# Antibody Fv design against Haloferax ferredoxin

The target is a ferredoxin from Haloferax, or possibly one domain of it. The site spans acidic loops, short helices and strands, with hydrophobic side chains among the charges.

Target sequence: MFEIEIDRDACDGIFACLTRDERFIEDDDGLATVDPNAAGVVSVSRDGDRVVATVDGDIDDANLAAKACPPNAIVIREAET

Starting Fv: VH: QVQLQQSGPGLVKPSGTLSLTCAVSGASPSSGYIGSWVRQSPGRGLEWIGGILNRGRTKYSPSLKSRVTMSVDQPKNQFSLHLTSVTAADTAVYYCARQEDYSAYWGQGTLVTVSS VL: DIQLTQSPSSLSVSVGDRVTITCRASQAIKKNLAWYQQKPGKAPKLLLYAVSNLQSGVPSRFSGSGSGTDFTLTISSLQPEDFATYYCQHGLWRMFFGGGTKVEIK

Predicted structure:
Amino acid sequence: MFEIEIDRDACDGIFACLTRDERFIEDDDGLATVDPNAAGVVSVSRDGDRVVATVDGDIDDANLAAKACPPNAIVIREAET
Amino acid sequence: QVQLQQSGPGLVKPSGTLSLTCAVSGASPSSGYIGSWVRQSPGRGLEWIGGILNRGRTKYSPSLKSRVTMSVDQPKNQFSLHLTSVTAADTAVYYCARQEDYSAYWGQGTLVTVSS
Amino acid sequence: DIQLTQSPSSLSVSVGDRVTITCRASQAIKKNLAWYQQKPGKAPKLLLYAVSNLQSGVPSRFSGSGSGTDFTLTISSLQPEDFATYYCQHGLWRMFFGGGTKVEIK
């Protein structure tokens, strides 16, 4: 299980994440968020400019999405085994 | 260098289907990108029609969603637009665009006229 | 959906003038605001992305600023090749365009 954290203040809306990991979607403000209905997504929460999703699934695409984001708006945190 | 070349007929009869293809050269067909279609007319300016990811996921303008389909042909490095049940209101210059990270590349534009 | 309102709709200016074009969004957006230049018979050309970043090959006389709902494109000293229509644009996946600002020779 892992977490996806998105800093909406850092996000520039280029959607490099969406092209690498389709669990990412565009919200109504044109910024990245995580689809709560996507496979493996356990929860999605937002507090201001911070989006946190808990995911039970493939971490590799999420790491590619985070690496592709030039402003480093996306952080991937692995949970303990 | 990335180039987008548009093809497709410039004249379509009312109630027919508008079909355009965008062929991409100088970029990988497997890299992450968004392929988009945008049209421009004097009365409506620039209007987004829809977009397609290189993996085939699509999103369409709500006002056109019932009449639009898009597809990608990865081996040919192409993506296409189909707009059904056209009327004179669909007469416009149609552009394809490829957005990859911070870069945006546009096709040359195709004037499509809907007329008998 | 977001509406982008550009002002002015047209400008009549001379070479060497400082040109300022504004774009107002109907709701707050973060930094996902681009500026395009379009000349007659040509496709739009990306000038700036993420509010203030110049696209490769774009002269430094172009600059952008703003946040929230209010954004500005500035040409510090207009050149003959800068007579064109300028559009602001929000979104990448879903694209929203302003109505355009035509910059004409006085």

All structures and binding outcomes here come from computational prediction, not measurement. Numbering is sequential along each chain, and antibody residues are marked heavy or light. Each variant is compared with the template, the best design up to that point. The starting Fv has no reliably modelled binding position.

## Heavy H1 and H2, light L1 and L3

The predicted effect of heavy Y33→R with heavy R57→N on binding is negative. These changes add a positive charge to CDR-H1 and remove one from CDR-H2. Neither design docks convincingly, so contacts offer no explanation, and the template stays.

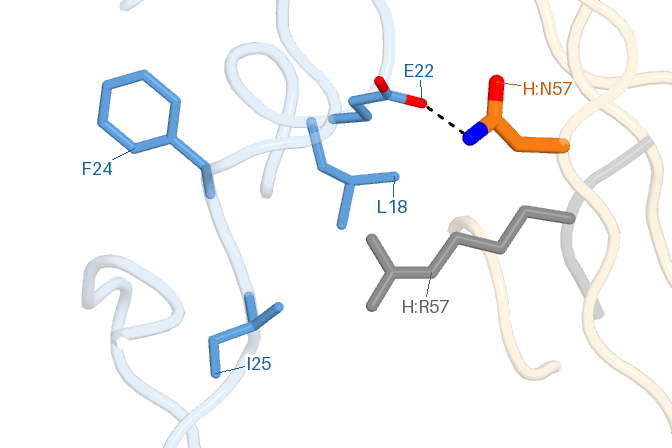
Heavy R57→N near target L18, E22, F24 and I25, with the old side chain gray, the new one orange and the target blue. In every panel, a dashed line is a polar contact in that particular model; the text counts only contacts that most of the models share.

Light N32→V with light L92→G improves predicted affinity, and this variant becomes the template. The Fv now takes a defined position. Light V32, in CDR-L1, rests against target G13 and L31, while light G92, in CDR-L3, grazes target G13, F15 and E26. A compact nonpolar valine plausibly suits that surface, though this variant cannot divide the credit.

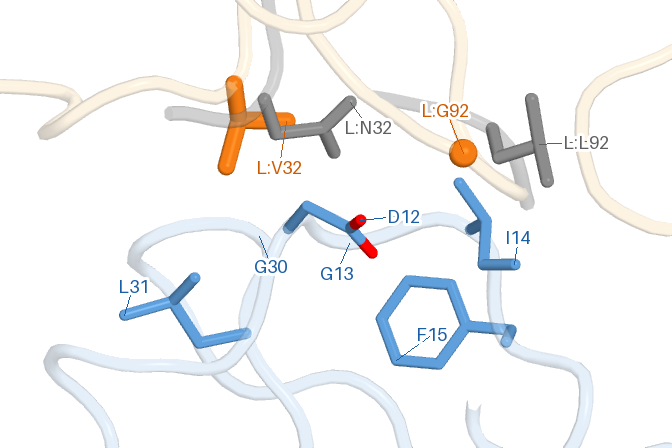
Light N32→V and L92→G beside target D12 to F15, G30 and L31.

With light K30→L, predicted affinity is far lower than the template's. The CDR-L1 lysine forms salt bridges with target D9 and D49 and lies against R8 and L31. Leucine cannot pair with acids, and the model no longer settles on a binding position, suggesting that the charge helps anchor the Fv.

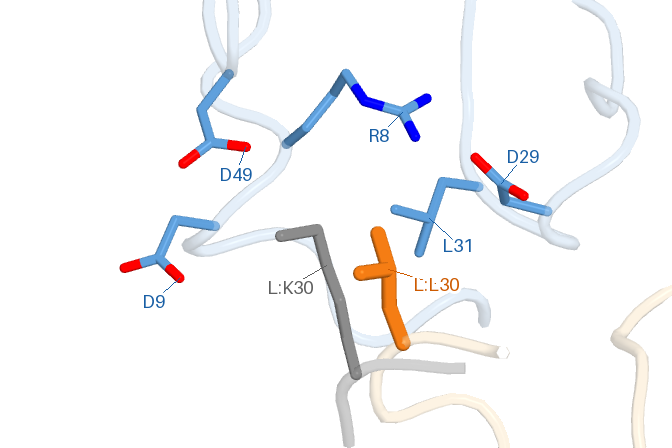
Light K30→L with target R8, D9, D29, L31 and D49.

## The heavy chain around target L18 to E22

Heavy G32→K with heavy L53→F has a negative predicted effect on binding. In CDR-H1, lysine presses against target T19 and R20, which glycine only brushes. In CDR-H2, phenylalanine keeps leucine's contact with target L18 but loses E22. Light W93 also leaves target L18, although new contacts form elsewhere. Extra bulk or a positive charge beside target R20 could be responsible.

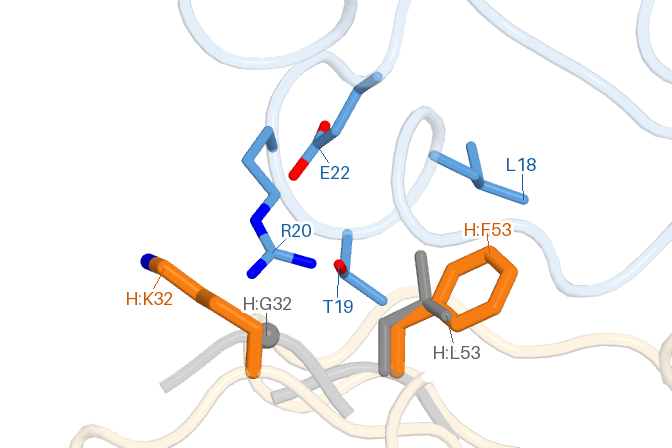
Heavy L53→F and G32→K beside target L18, T19, R20 and E22.

Heavy R55→H with light G92→I weakens predicted affinity. The CDR-H2 arginine hydrogen-bonds to the target R20 backbone and reaches D61 for a salt bridge. Histidine, shorter and mostly neutral, bonds instead to target E22 and the L18 backbone. Light I92 adds packing on target F15, but heavy L53 and R57 lose theirs on E22. The missing salt bridge is one plausible cost.

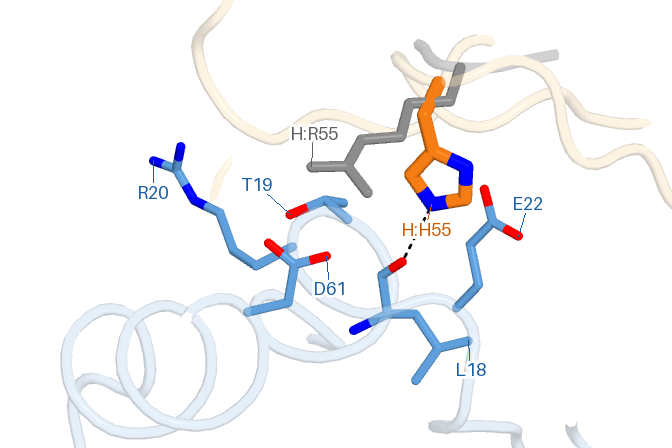
Heavy R55→H with target L18, T19, R20, E22 and D61.

For heavy Y33→F with heavy Q99→R, predicted affinity is higher, and both changes enter the template. Heavy 33 only skims target T19 with either ring, and heavy 99, in CDR-H3, has no stable target contact before or after. Light G92 gains a backbone hydrogen bond to target E26. Direct contacts do not explain the gain, which might reflect loop shape or added positive charge near an acidic protein.

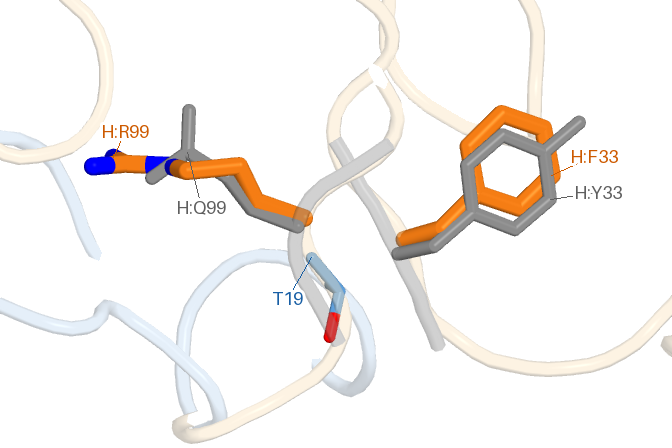
Heavy Q99→R and Y33→F, shown with target T19.

## Light CDR-L1 at the acidic patch

The predicted effect of light K30→R on binding is neutral, so the template keeps lysine. Arginine preserves the salt bridges to target D9 and D49 and the packing on L31, while sitting near the like charge of R8. Either basic side chain appears to serve.

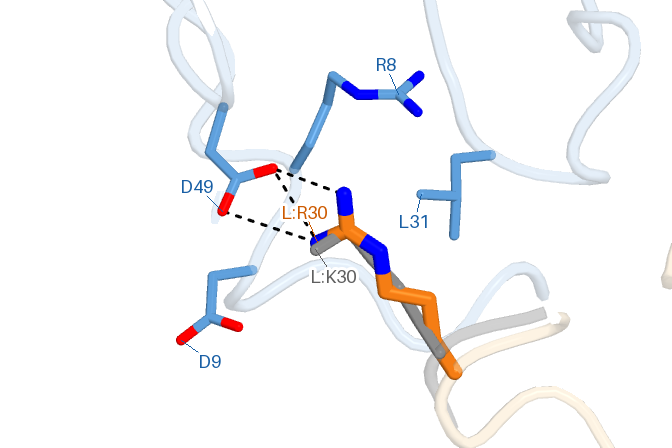
Light K30→R among target R8, D9, L31 and D49.

Light K30→I weakens predicted affinity. Isoleucine lies against target D29 and L31 but gives up the salt bridges, and neighbouring light K31 shifts its backbone partners from target A10 to D9 and C11. Taken with leucine and arginine, this suggests that hydrophobic contact cannot replace the charge at light 30.

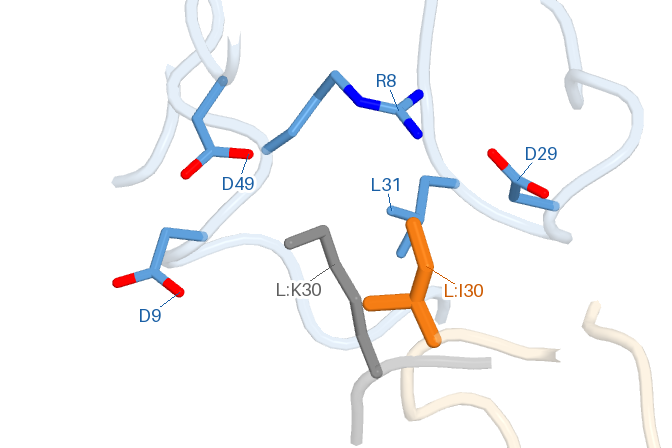
Light K30→I with target R8, D9, D29, L31 and D49.

## Heavy H1 and H2, and light L3 by the acidic turn

With heavy I34→V, predicted affinity is lower. The CDR-H1 isoleucine makes glancing contact with target I14, F15 and T19, whereas valine, a carbon shorter, reaches only T19. Even loose coverage of this hydrophobic patch seems useful.

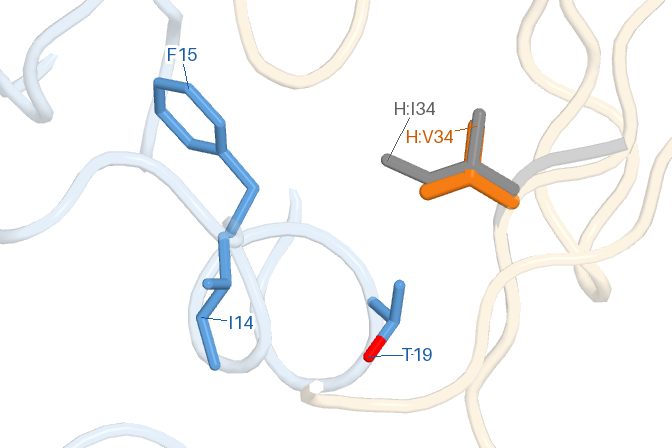
Heavy I34→V near target I14, F15 and T19.

Heavy N54→Q with light H90→Y has a negative predicted effect on binding. In CDR-H2, glutamine loses asparagine's faint contact with target T19. In CDR-L3, tyrosine hydrogen-bonds to the backbone of target D29 and G30, which histidine merely approaches. However, light K30 loses target R8 and its salt bridge to D9, so the new bonds may come at the expense of that anchor.

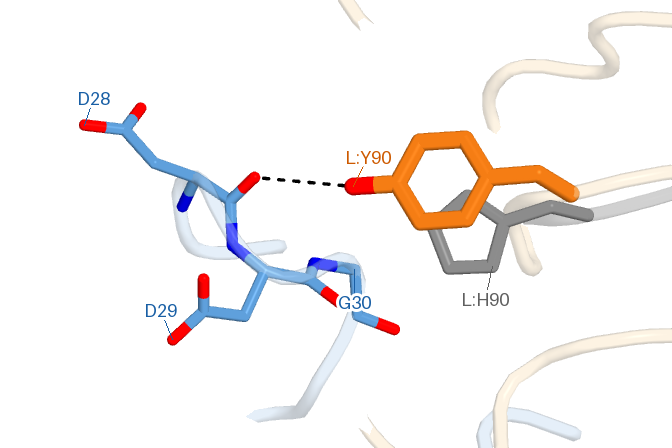
Light H90→Y beside target D28, D29 and G30.

Heavy F33→V with heavy R57→P greatly weakens predicted affinity. Heavy 33 still just grazes target T19. Heavy R57 lies along target E22 and hydrogen-bonds to its backbone, while proline has no donor and makes no lasting contact. The salt bridges from heavy R55 to target D61 and heavy D101 to target R20 also disappear. Proline may distort CDR-H2, though valine could share the blame.

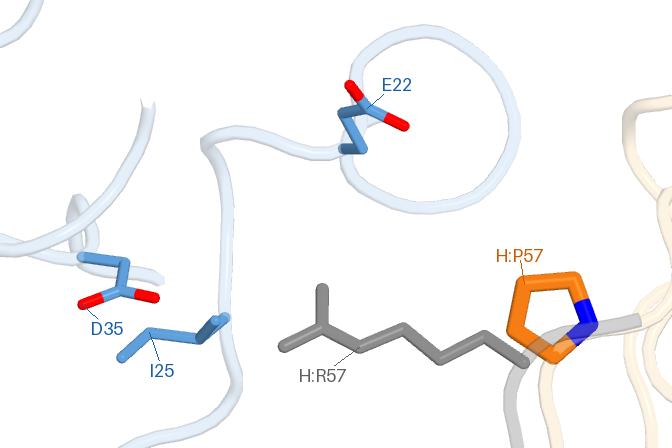
Heavy R57→P with target E22, I25 and D35.

## The CDR3 loops and the surface around target G13

For light V32→N with light G92→L, which restores the starting light chain, predicted affinity is lower. Asparagine trades packing on target L31 for a hydrogen bond to the G30 backbone. Leucine keeps the backbone bond to target E26 and packs broadly, including on G13, L18 and L31. Meanwhile heavy L53 loses target L18 and E22, and heavy R57 loses its packing on E22. Filling this space may push CDR-H2 away.

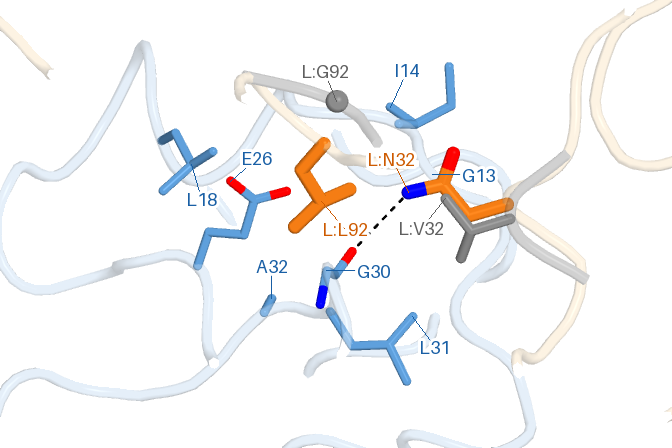
Light G92→L and V32→N with target G13, I14, L18, E26, G30, L31 and A32.

The predicted effect of heavy D101→H with heavy Y102→F, both in CDR-H3, is strongly negative. Histidine gives up the salt bridge to target R20 and only brushes I14 and A68. Phenylalanine still packs on target I14 and P70 but, lacking a hydroxyl, loses the hydrogen bond to D12. Either polar loss could matter.

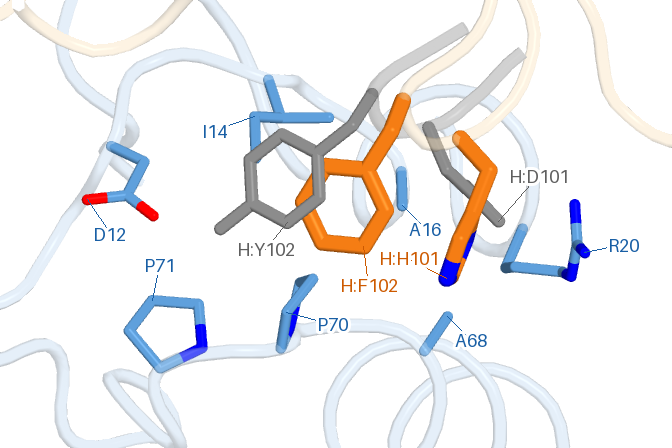
Heavy Y102→F and D101→H with target D12, I14, A16, R20, A68, P70 and P71.

Light H90→S weakens predicted affinity. Histidine's marginal contact with target D29 and G30 disappears, while light Q27 gains a hydrogen bond to the target D28 backbone. These small differences explain little, and the ring may instead help support CDR-L3.

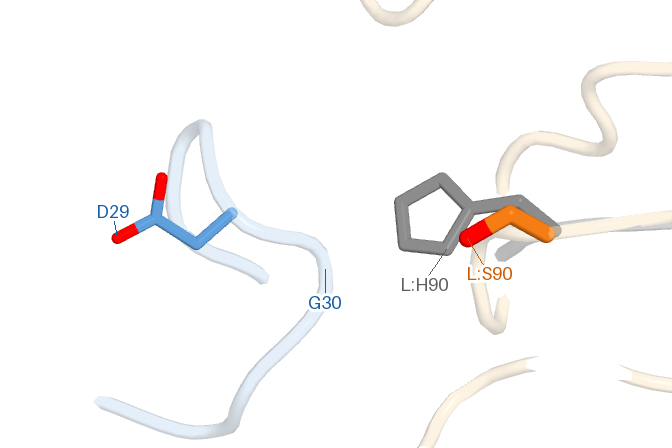
Light H90→S near target D29 and G30.

With light V32→L and light R94→K, predicted affinity is lower. Leucine keeps target G13 but contacts I14 instead of L31. The CDR-L3 arginine holds target E26 through a salt bridge, packing and a backbone hydrogen bond, and also bonds to the D27 backbone, whereas lysine hardly reaches E26. Light K30 loses target D49 too. Charge alone may be insufficient at light 94, or leucine may displace CDR-L1.

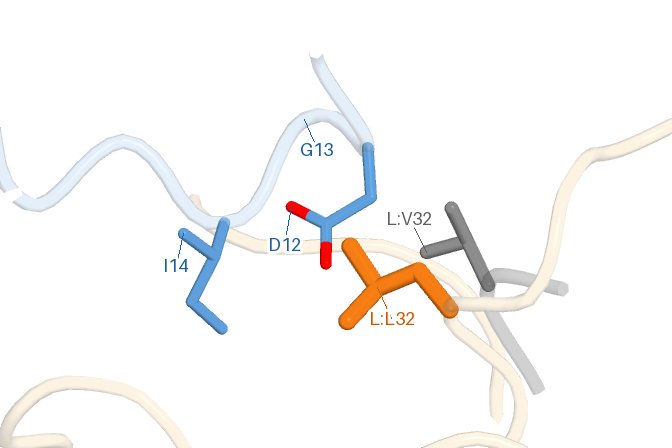
Light V32→L beside target D12, G13 and I14, with the old binder laid onto the new pose.

Light V32→N alone has a negative predicted effect on binding. Asparagine again bonds to the target G30 backbone and loses L31, and light R94 stops packing on target E26. This isolates a preference for valine over asparagine, probably because it covers the target leucine better.

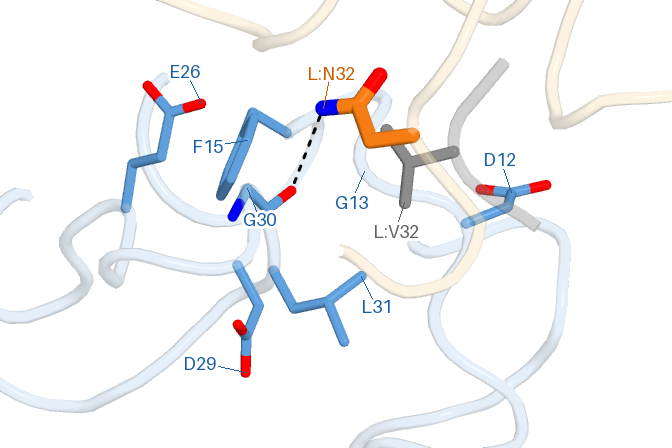
Light V32→N with target D12, G13, F15, E26, D29, G30 and L31.

## Heavy CDR-H2 at the target helix

Heavy L53→T greatly improves predicted affinity and becomes the template. Leucine lies on target L18 and E22, whereas the smaller threonine sits against T19. Heavy R57 now packs on target L18 and hydrogen-bonds to its backbone, and heavy R55 packs on target R20. The likely reason is that threonine makes room for the arginines. The gain comes despite losing the salt bridge from heavy D101 to target R20 and the bond from light G92 to target E26.

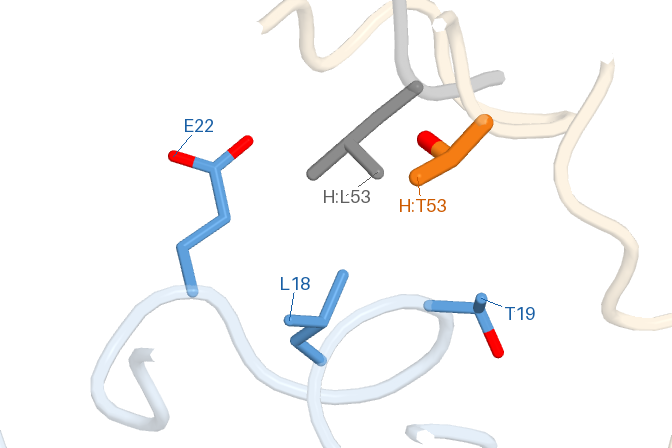
Heavy L53→T beside target L18, T19 and E22.

## What the target wants

The best design carries heavy Y33→F, L53→T and Q99→R with light N32→V and L92→G. Its predicted binding is far better than the start's, and its interface is modelled with confidence.

Final Fv: VH: QVQLQQSGPGLVKPSGTLSLTCAVSGASPSSGFIGSWVRQSPGRGLEWIGGITNRGRTKYSPSLKSRVTMSVDQPKNQFSLHLTSVTAADTAVYYCARREDYSAYWGQGTLVTVSS VL: DIQLTQSPSSLSVSVGDRVTITCRASQAIKKVLAWYQQKPGKAPKLLLYAVSNLQSGVPSRFSGSGSGTDFTLTISSLQPEDFATYYCQHGGWRMFFGGGTKVEIK

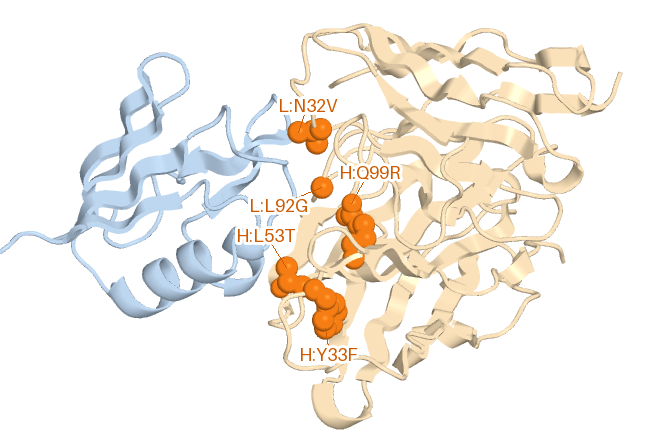
The final complex, with the target pale blue, the Fv pale orange and side chains that differ from the start as orange spheres.

The predictions favor basic side chains facing the target's acids. Light 30 takes lysine or arginine for target D9 and D49, light K31 pairs with target D12, and light R94 with target E26. Heavy R55 reaches target D61, while heavy R57 bonds to the target backbone at L18, E22 and F24. Several of these arginines are tested only alongside other changes, so their individual importance is less certain.

Between the charges, the predictions favor well-fitted side chains: valine at light 32 over target G13 and L31, and threonine at heavy 53 and isoleucine at heavy 34 against target T19. Light W93 covers target F15 and L18, and heavy Y102 covers target I14 and P70 while bonding to D12.

They disfavor hydrophobic replacements at light 30, asparagine at light 32 and smaller residues at heavy 34 or light 90. On the evidence of paired changes, proline at heavy 57, bulk at heavy 53 or light 92, and stripping the polar groups from heavy D101 and Y102 together are also best avoided.